# Mutating a minibinder against UDP-glucose 4-epimerase

The target was UDP-glucose 4-epimerase.

Target sequence: MKRLSSTPKALEVVTMLEDKFGRLMFYQAGGCCEGTQPQCFEEGGFYLRTGDVCIGQIKDFKFWIDKDLFEYWKFSHFELDVVDGFGPGGFSLETPYGKTFKVNYTLFSPDELDQLEPISRFGED

Starting binder sequence: PVDWDALSPAERRRHARRYRRLLKARYAELGGEMGRDLMAQVDEFPPDDVYQYYLRMILGRGN

Backbone model:
Amino acid sequence: MKRLSSTPKALEVVTMLEDKFGRLMFYQAGGCCEGTQPQCFEEGGFYLRTGDVCIGQIKDFKFWIDKDLFEYWKFSHFELDVVDGFGPGGFSLETPYGKTFKVNYTLFSPDELDQLEPISRFGED
Amino acid sequence: PVDWDALSPAERRRHARRYRRLLKARYAELGGEMGRDLMAQVDEFPPDDVYQYYLRMILGRGN
């Protein structure tokens, strides 16, 4: 059971960004008052902390989650999606192109939780 | 400690109401549309799934 997928429309935007910037990475932080939006950077363009969690890949690009927030997110499947329009700001690579990445969250069933692929952590084996 | 296997279906539904409330409180901490969406998903769980989530999320059993 994988923890991460993408819609075809999001994959199209990721492919366009790959063509423009080369290798990419994704990072999910927690938000306080609104749903948290993932950010897309060039690979190496965001400082990861030891223990930050990789939950999978979009194409060959790793998707990271803040280590402290993973205790809430480990129960949810992440579907990377994209909408038209400008997000709340920030340095996410899709923003200048009038796109905003988002995640559609679905809680795993208990049986699915038992079948999840292992995660990996930055700076650890 | 509750012996879930010994409960009748009616008793399971009663306990699940409390567990569902605790699970929803955890997702309410996230706030926003995301928190509300996850809370709504918890509402769709049958009692047995609510109990299994309670064990993992509230009591910390499992990963």

All structures and changes in binding described here were predicted, not measured.

## Mutant 1: Y to E at position 27

The starting design served as the first baseline. In its first helix, Y27 lay against target L107. With glutamate there, the binder appeared in the prediction to bind less tightly, and no reliable pose emerged. A charged group was probably a poor substitute for a ring beside a leucine. Y27 stayed.

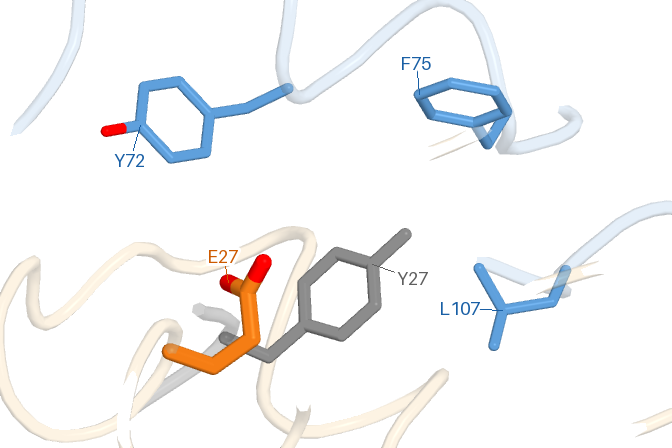
Y to E at binder position 27, overlaid on the baseline pose, with the old side chain gray, the new one orange, and target Y72, F75 and L107 blue. Only one of the repeated predictions is pictured each time, with dashes for its possible hydrogen bonds; a bond that most other predictions lack is treated as absent in the text.

## Mutant 2: L to F at position 38

L38, in the binder's second helix, also touched target L107. Here phenylalanine lowered predicted binding and left the binder's placement uncertain. The rigid ring may have fitted badly where the smaller leucine sat, and the mutation was dropped.

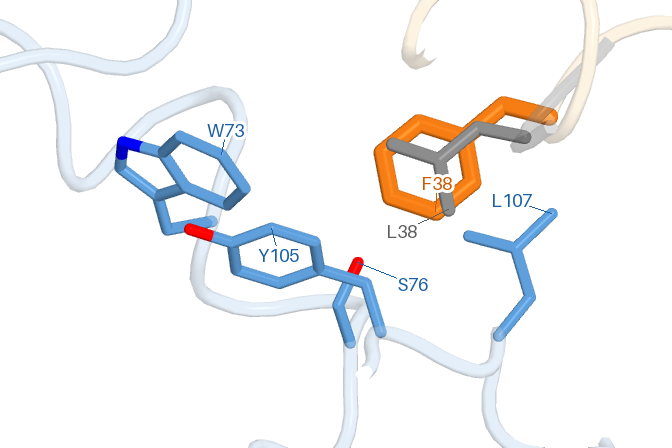
L to F at binder position 38, with target W73, S76, Y105 and L107.

## Mutant 3: M to E at position 34

M34, in the binder's second helix, rested against target W73 and Y105. With glutamate, the prediction suggested, the binder might well bind less avidly. No dependable complex was obtained. Burying a carboxylate against aromatic rings means stripping it of water, a likely reason for the loss. M34 stayed.

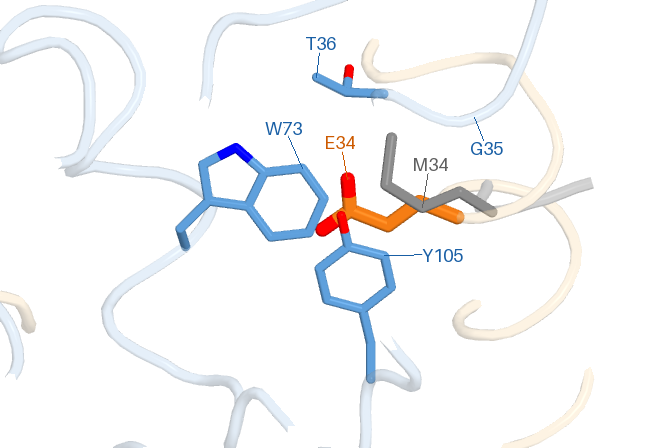
M to E at binder position 34, overlaid on the baseline pose, with target T36, W73 and Y105.

## Mutant 4: Q to F at position 52

Q52, in the binder's third helix, contacted target P110. In predicted binding, the phenylalanine variant was impaired, and it was set aside. Its contacts could not be assigned. Rings often stack well on proline, but this position may have been exposed enough to prefer a polar side chain.

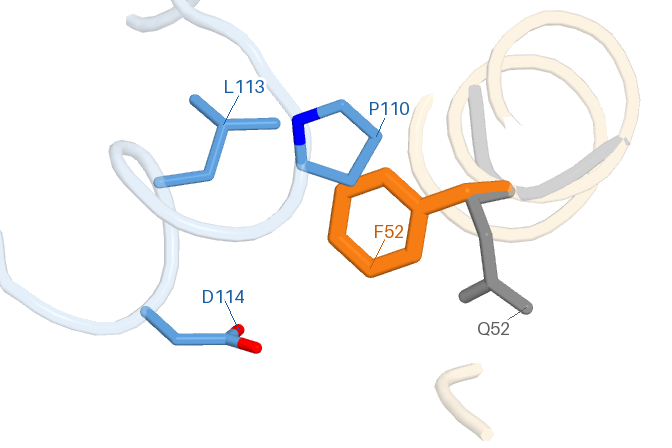
Q to F at binder position 52, overlaid on the baseline pose, with target P110, L113 and D114.

## Mutant 5: Q to E at position 41

Q41, in the binder's second helix, hydrogen bonded to the backbone of target Y105 and L107 and touched T106 and L107. With glutamate, the modelled binder appeared to bind less tightly and had no trustworthy pose. An amide both donates and accepts hydrogen bonds, whereas a carboxylate only accepts, so pairing with this target strand probably suffered. Q41 was retained.

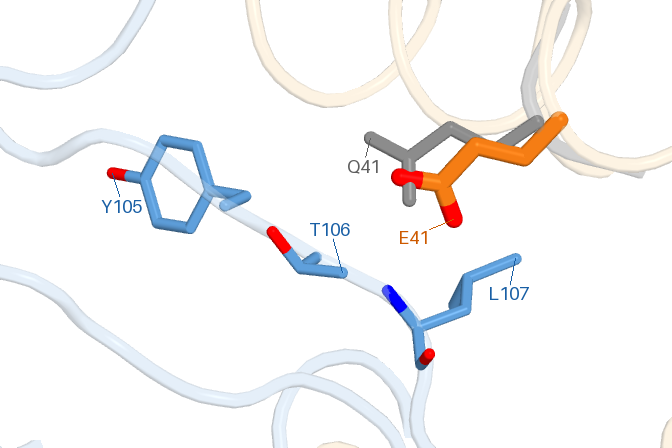
Q to E at binder position 41, overlaid on the baseline pose, with target Y105, T106 and L107.

## Mutant 6: D to L at position 49

D49, in the binder's third helix, sat against target P110. Here leucine lowered computed binding, and the docking became uncertain. Aspartate suits both solvent and the first turn of a helix, and either advantage may have been lost. The baseline stood.

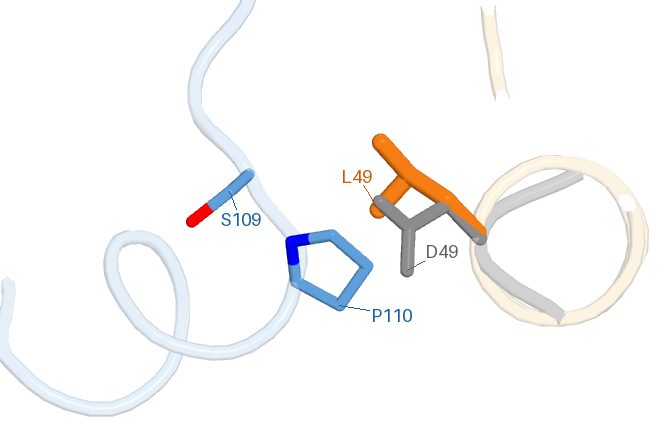
D to L at binder position 49, overlaid on the baseline pose, with target S109 and P110.

## Mutant 7: Y to F at position 27

Binder Y27 still lay against target L107. With phenylalanine, which lacks only the hydroxyl, the binder was predicted to bind more avidly. F27 kept the same contact, so no new partner explained the gain, although a wholly nonpolar ring may have suited the surroundings better. This mutant became the baseline.

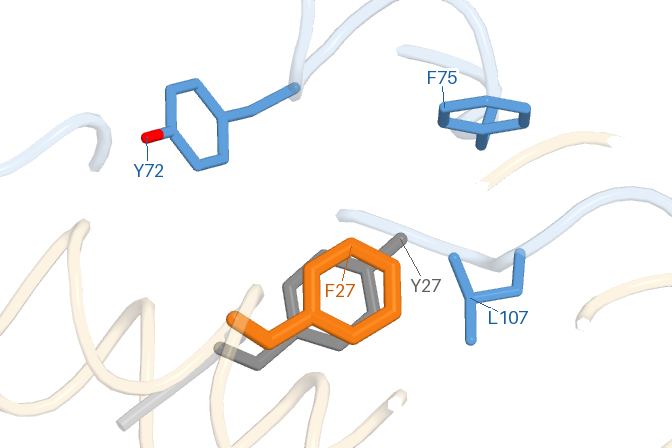
Y to F at binder position 27, with target Y72, F75 and L107.

## Mutant 8: R to W at position 56

R56, in the binder's third helix, formed a salt bridge with target D114. In predicted binding, the tryptophan variant was severely impaired, and it could not be placed reliably. The neutral indole could not replace the charge pairing, which probably accounted for much of the loss. R56 stayed.

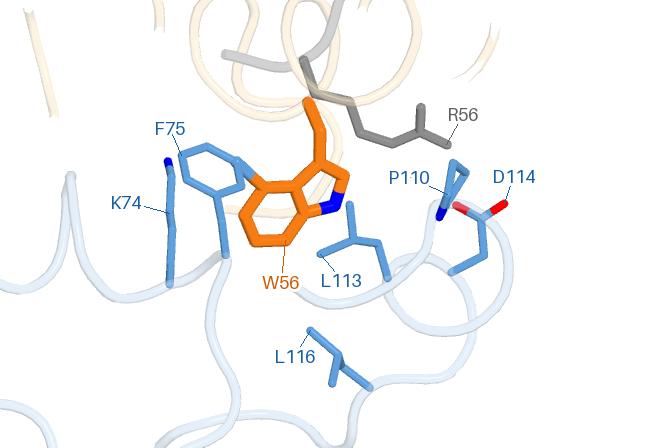
R to W at binder position 56, with target F75, P110, L113 and D114.

## Mutant 9: Q to W at position 41

Binder Q41 hydrogen bonded to the target backbone at Y105 and L107 and leaned on L107. With tryptophan, the binder appeared in the prediction to bind far less tightly. No credible pose resulted. Like glutamate, the bulky indole presumably could not reproduce the amide's hydrogen bonding, and it was discarded.

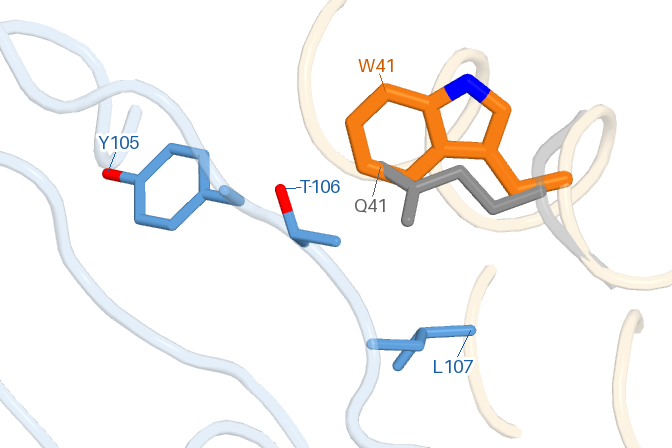
Q to W at binder position 41, overlaid on the baseline pose, with target Y105, T106 and L107.

## Mutant 10: L to W at position 38

Binder L38 contacted target L107. Here tryptophan lowered predicted binding. W38 still touched L107, and it also met target S76 and hydrogen bonded to it, while binder R56 reached target L113. However, binder E29 lost its hydrogen bond and packing with target Y72, and binder Q41 no longer packed against target L107. The large ring seemingly won its contacts by disturbing others. L38 stayed.

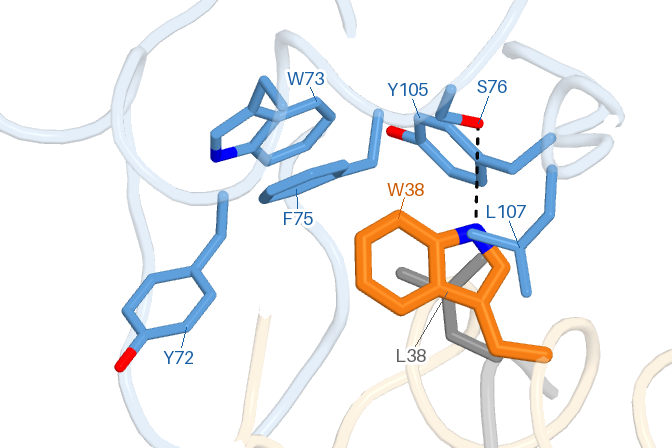
L to W at binder position 38, with target Y72, W73, S76, Y105 and L107.

## Mutant 11: L to Y at position 38

The same binder leucine, beside target L107, was next changed to tyrosine. With this mutation, the binder was expected to bind far less avidly, and its position on the target was unresolved. Phenylalanine, tryptophan and tyrosine had now all fared worse than leucine, suggesting limited room for a ring. The baseline was unchanged.

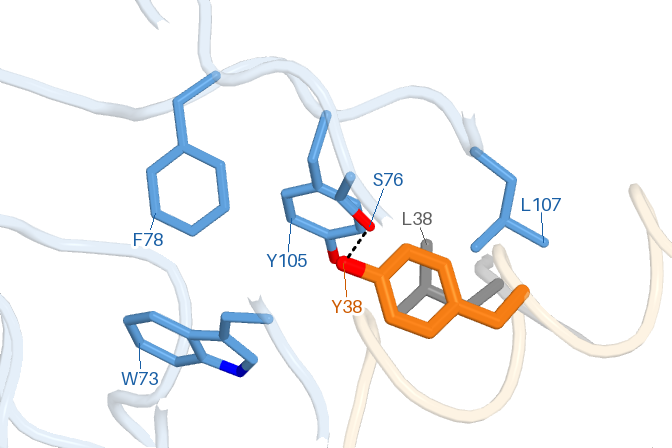
L to Y at binder position 38, with target W73, S76, F78, Y105 and L107.

## Mutant 12: R to H at position 56

Binder R56 was paired with target D114. In computed binding, the histidine variant was greatly impaired, and it gave no dependable complex. Histidine is shorter than arginine and mostly uncharged at neutral pH, so this result again pointed to the salt bridge. Arginine was kept.

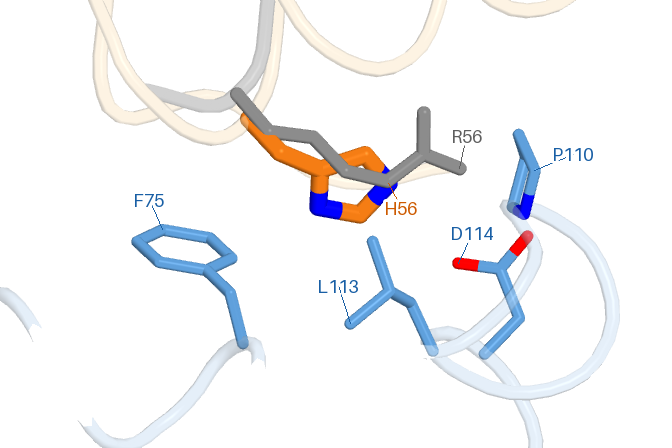
R to H at binder position 56, with target F75, P110, L113 and D114.

## Mutant 13: M to I at position 57

M57, in the binder's third helix, lay against target F75. With isoleucine, the modelled binder appeared to bind much less tightly, and its contacts were uncertain. Both residues are hydrophobic, so shape was the likelier cause, since flexible methionine can adapt to a ring more readily than branched isoleucine. M57 stayed.

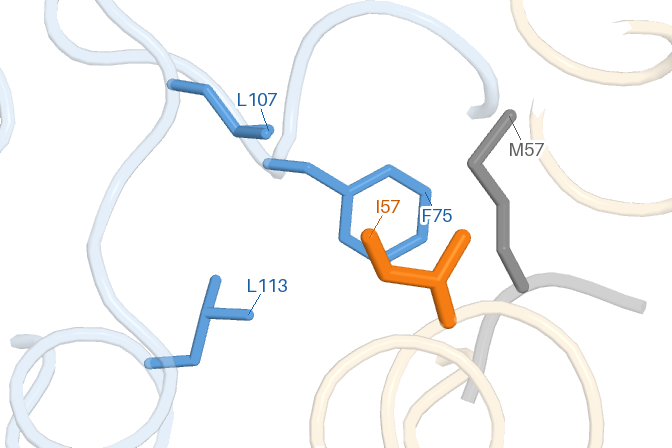
M to I at binder position 57, with target F75, L107 and L113.

## Mutant 14: F to M at position 45

F45, in the loop between the binder's second and third helices, touched target L107. Here methionine raised predicted binding. M45 had the same partner, so the contacts alone did not explain the gain, though a flexible chain may have fitted the leucine more closely. The mutation joined F27 in the baseline.

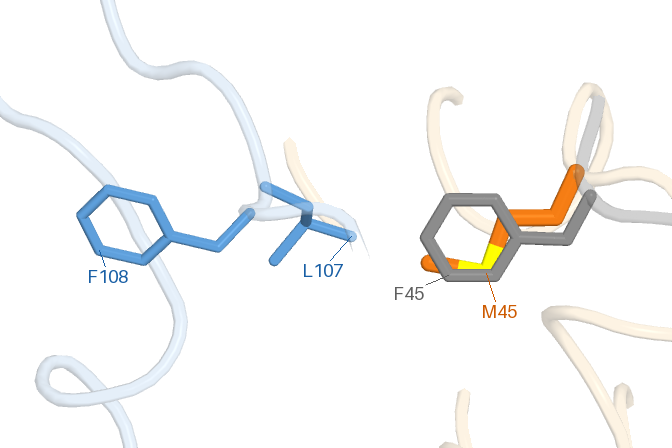
F to M at binder position 45, with target L107 and F108.

## Mutant 15: L to V at position 23

L23, in the binder's first helix, made no lasting contact with the target. With valine, the prediction suggested, the binder might well bind more avidly. V23 made no lasting contact either, but binder F27 now reached target F75, while binder Y53 stopped packing against target F108 and P110. The smaller residue may have let the helices settle differently. V23 was carried forward.

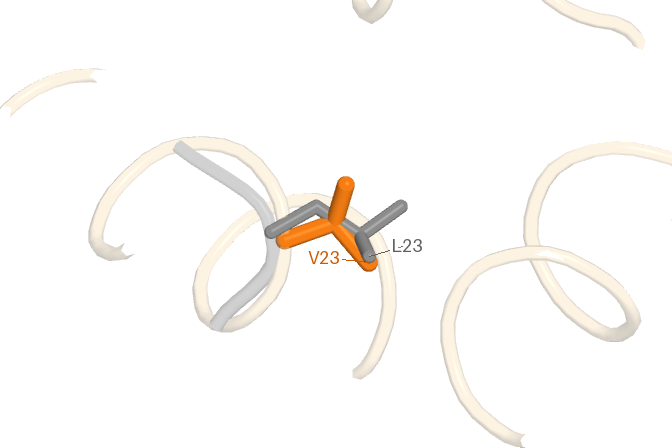
L to V at binder position 23, with no target residue near enough to be drawn.

## Mutant 16: Q to H at position 52

Binder Q52 still rested on target P110. In predicted binding, the histidine variant was impaired. H52 kept that contact and binder Y53 regained its own with P110, so the contacts did not account for the decline. Together with the phenylalanine result, it suggested that a flexible amide suited this position better than a ring. Q52 remained.

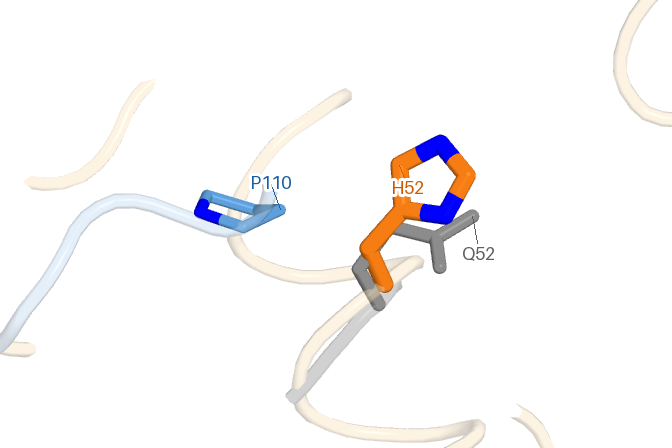
Q to H at binder position 52, with target P110.

## Mutant 17: M to I at position 57

This mutation was repeated on the baseline now containing V23 and M45, in which binder M57 still touched target F75. With isoleucine, the binder again appeared in the prediction to bind less tightly, though by a smaller margin. This time a pose was obtained, with I57 against F75 and binder Y53 back against target P110. Isoleucine could thus reach the ring but probably fitted it less well. M57 was retained.

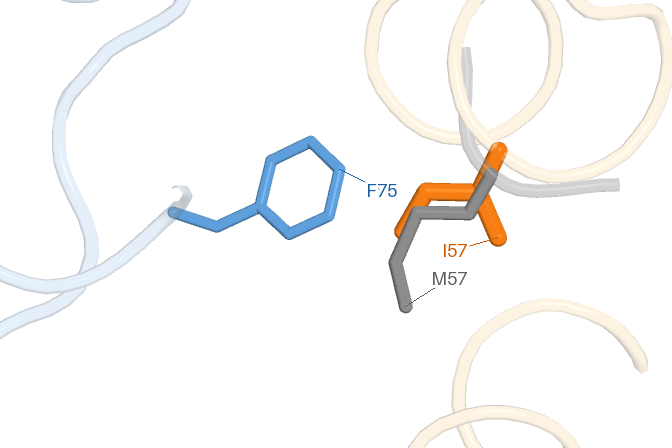
M to I at binder position 57, with target F75.

## Mutant 18: M to V at position 34

In this baseline, binder M34 contacted target T36, W73 and Y105. Here valine raised predicted binding. V34 kept those partners, binder D37 gained a hydrogen bond and packing with target Y105, and binder L38 also reached that tyrosine. Unlike glutamate, valine kept the site nonpolar, and its shorter side chain may have let the second helix approach more closely. The mutation was kept.

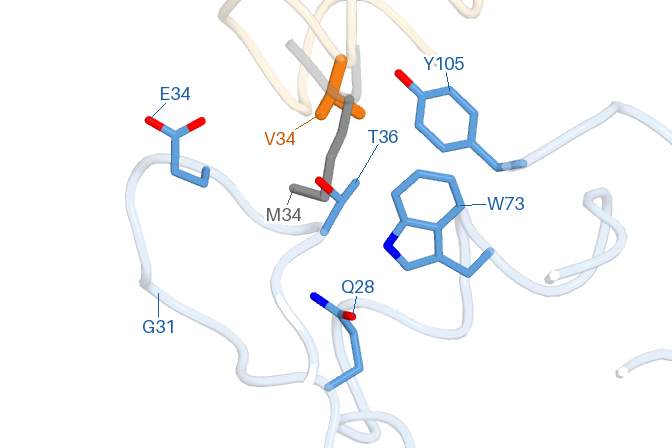
M to V at binder position 34, with target T36, W73 and Y105 among the residues drawn.

## The final design

Mutant 18 was the best design overall. It combined L to V at position 23, Y to F at position 27, M to V at position 34 and F to M at position 45. It was predicted to bind far better than the starting design, and its interface was modelled with confidence.

Final binder sequence: PVDWDALSPAERRRHARRYRRLVKARFAELGGEVGRDLMAQVDEMPPDDVYQYYLRMILGRGN

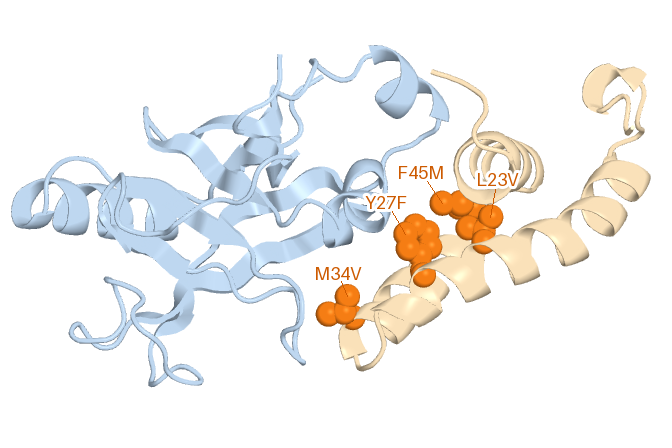
The whole final complex, with the target pale blue, the binder pale orange and the side chains that differ from the start as orange spheres.

## What this target wanted from a binder

The predictions favored closely fitted nonpolar side chains over the target's W73, F75, Y105 and L107. On the binder, these were phenylalanine at position 27, valine at 34, leucine at 38 and methionine at 45 and 57. Valine at 23 also helped, apparently indirectly. Every retained mutation made a side chain smaller, suggesting that fit mattered more than bulk.

The predictions also favored keeping the polar anchors, namely binder Q41 on the backbone of target Y105 and L107, and binder R56 opposite target D114. Beside target P110, the binder's polar D49 and Q52 outperformed the replacements tried. In the final model, binder E29 and L30 met target Y72, binder D37 bonded to target Y105, and binder Y53 bonded to the backbone of target F75 and F108, but these binder positions were never mutated, so their preferences remained untested.

The binder changes to avoid, according to the predictions, were glutamate at 27 or 34, aromatic rings at 38 or 52, leucine at 49, isoleucine at 57, and loss of either the amide at 41 or the positive charge at 56.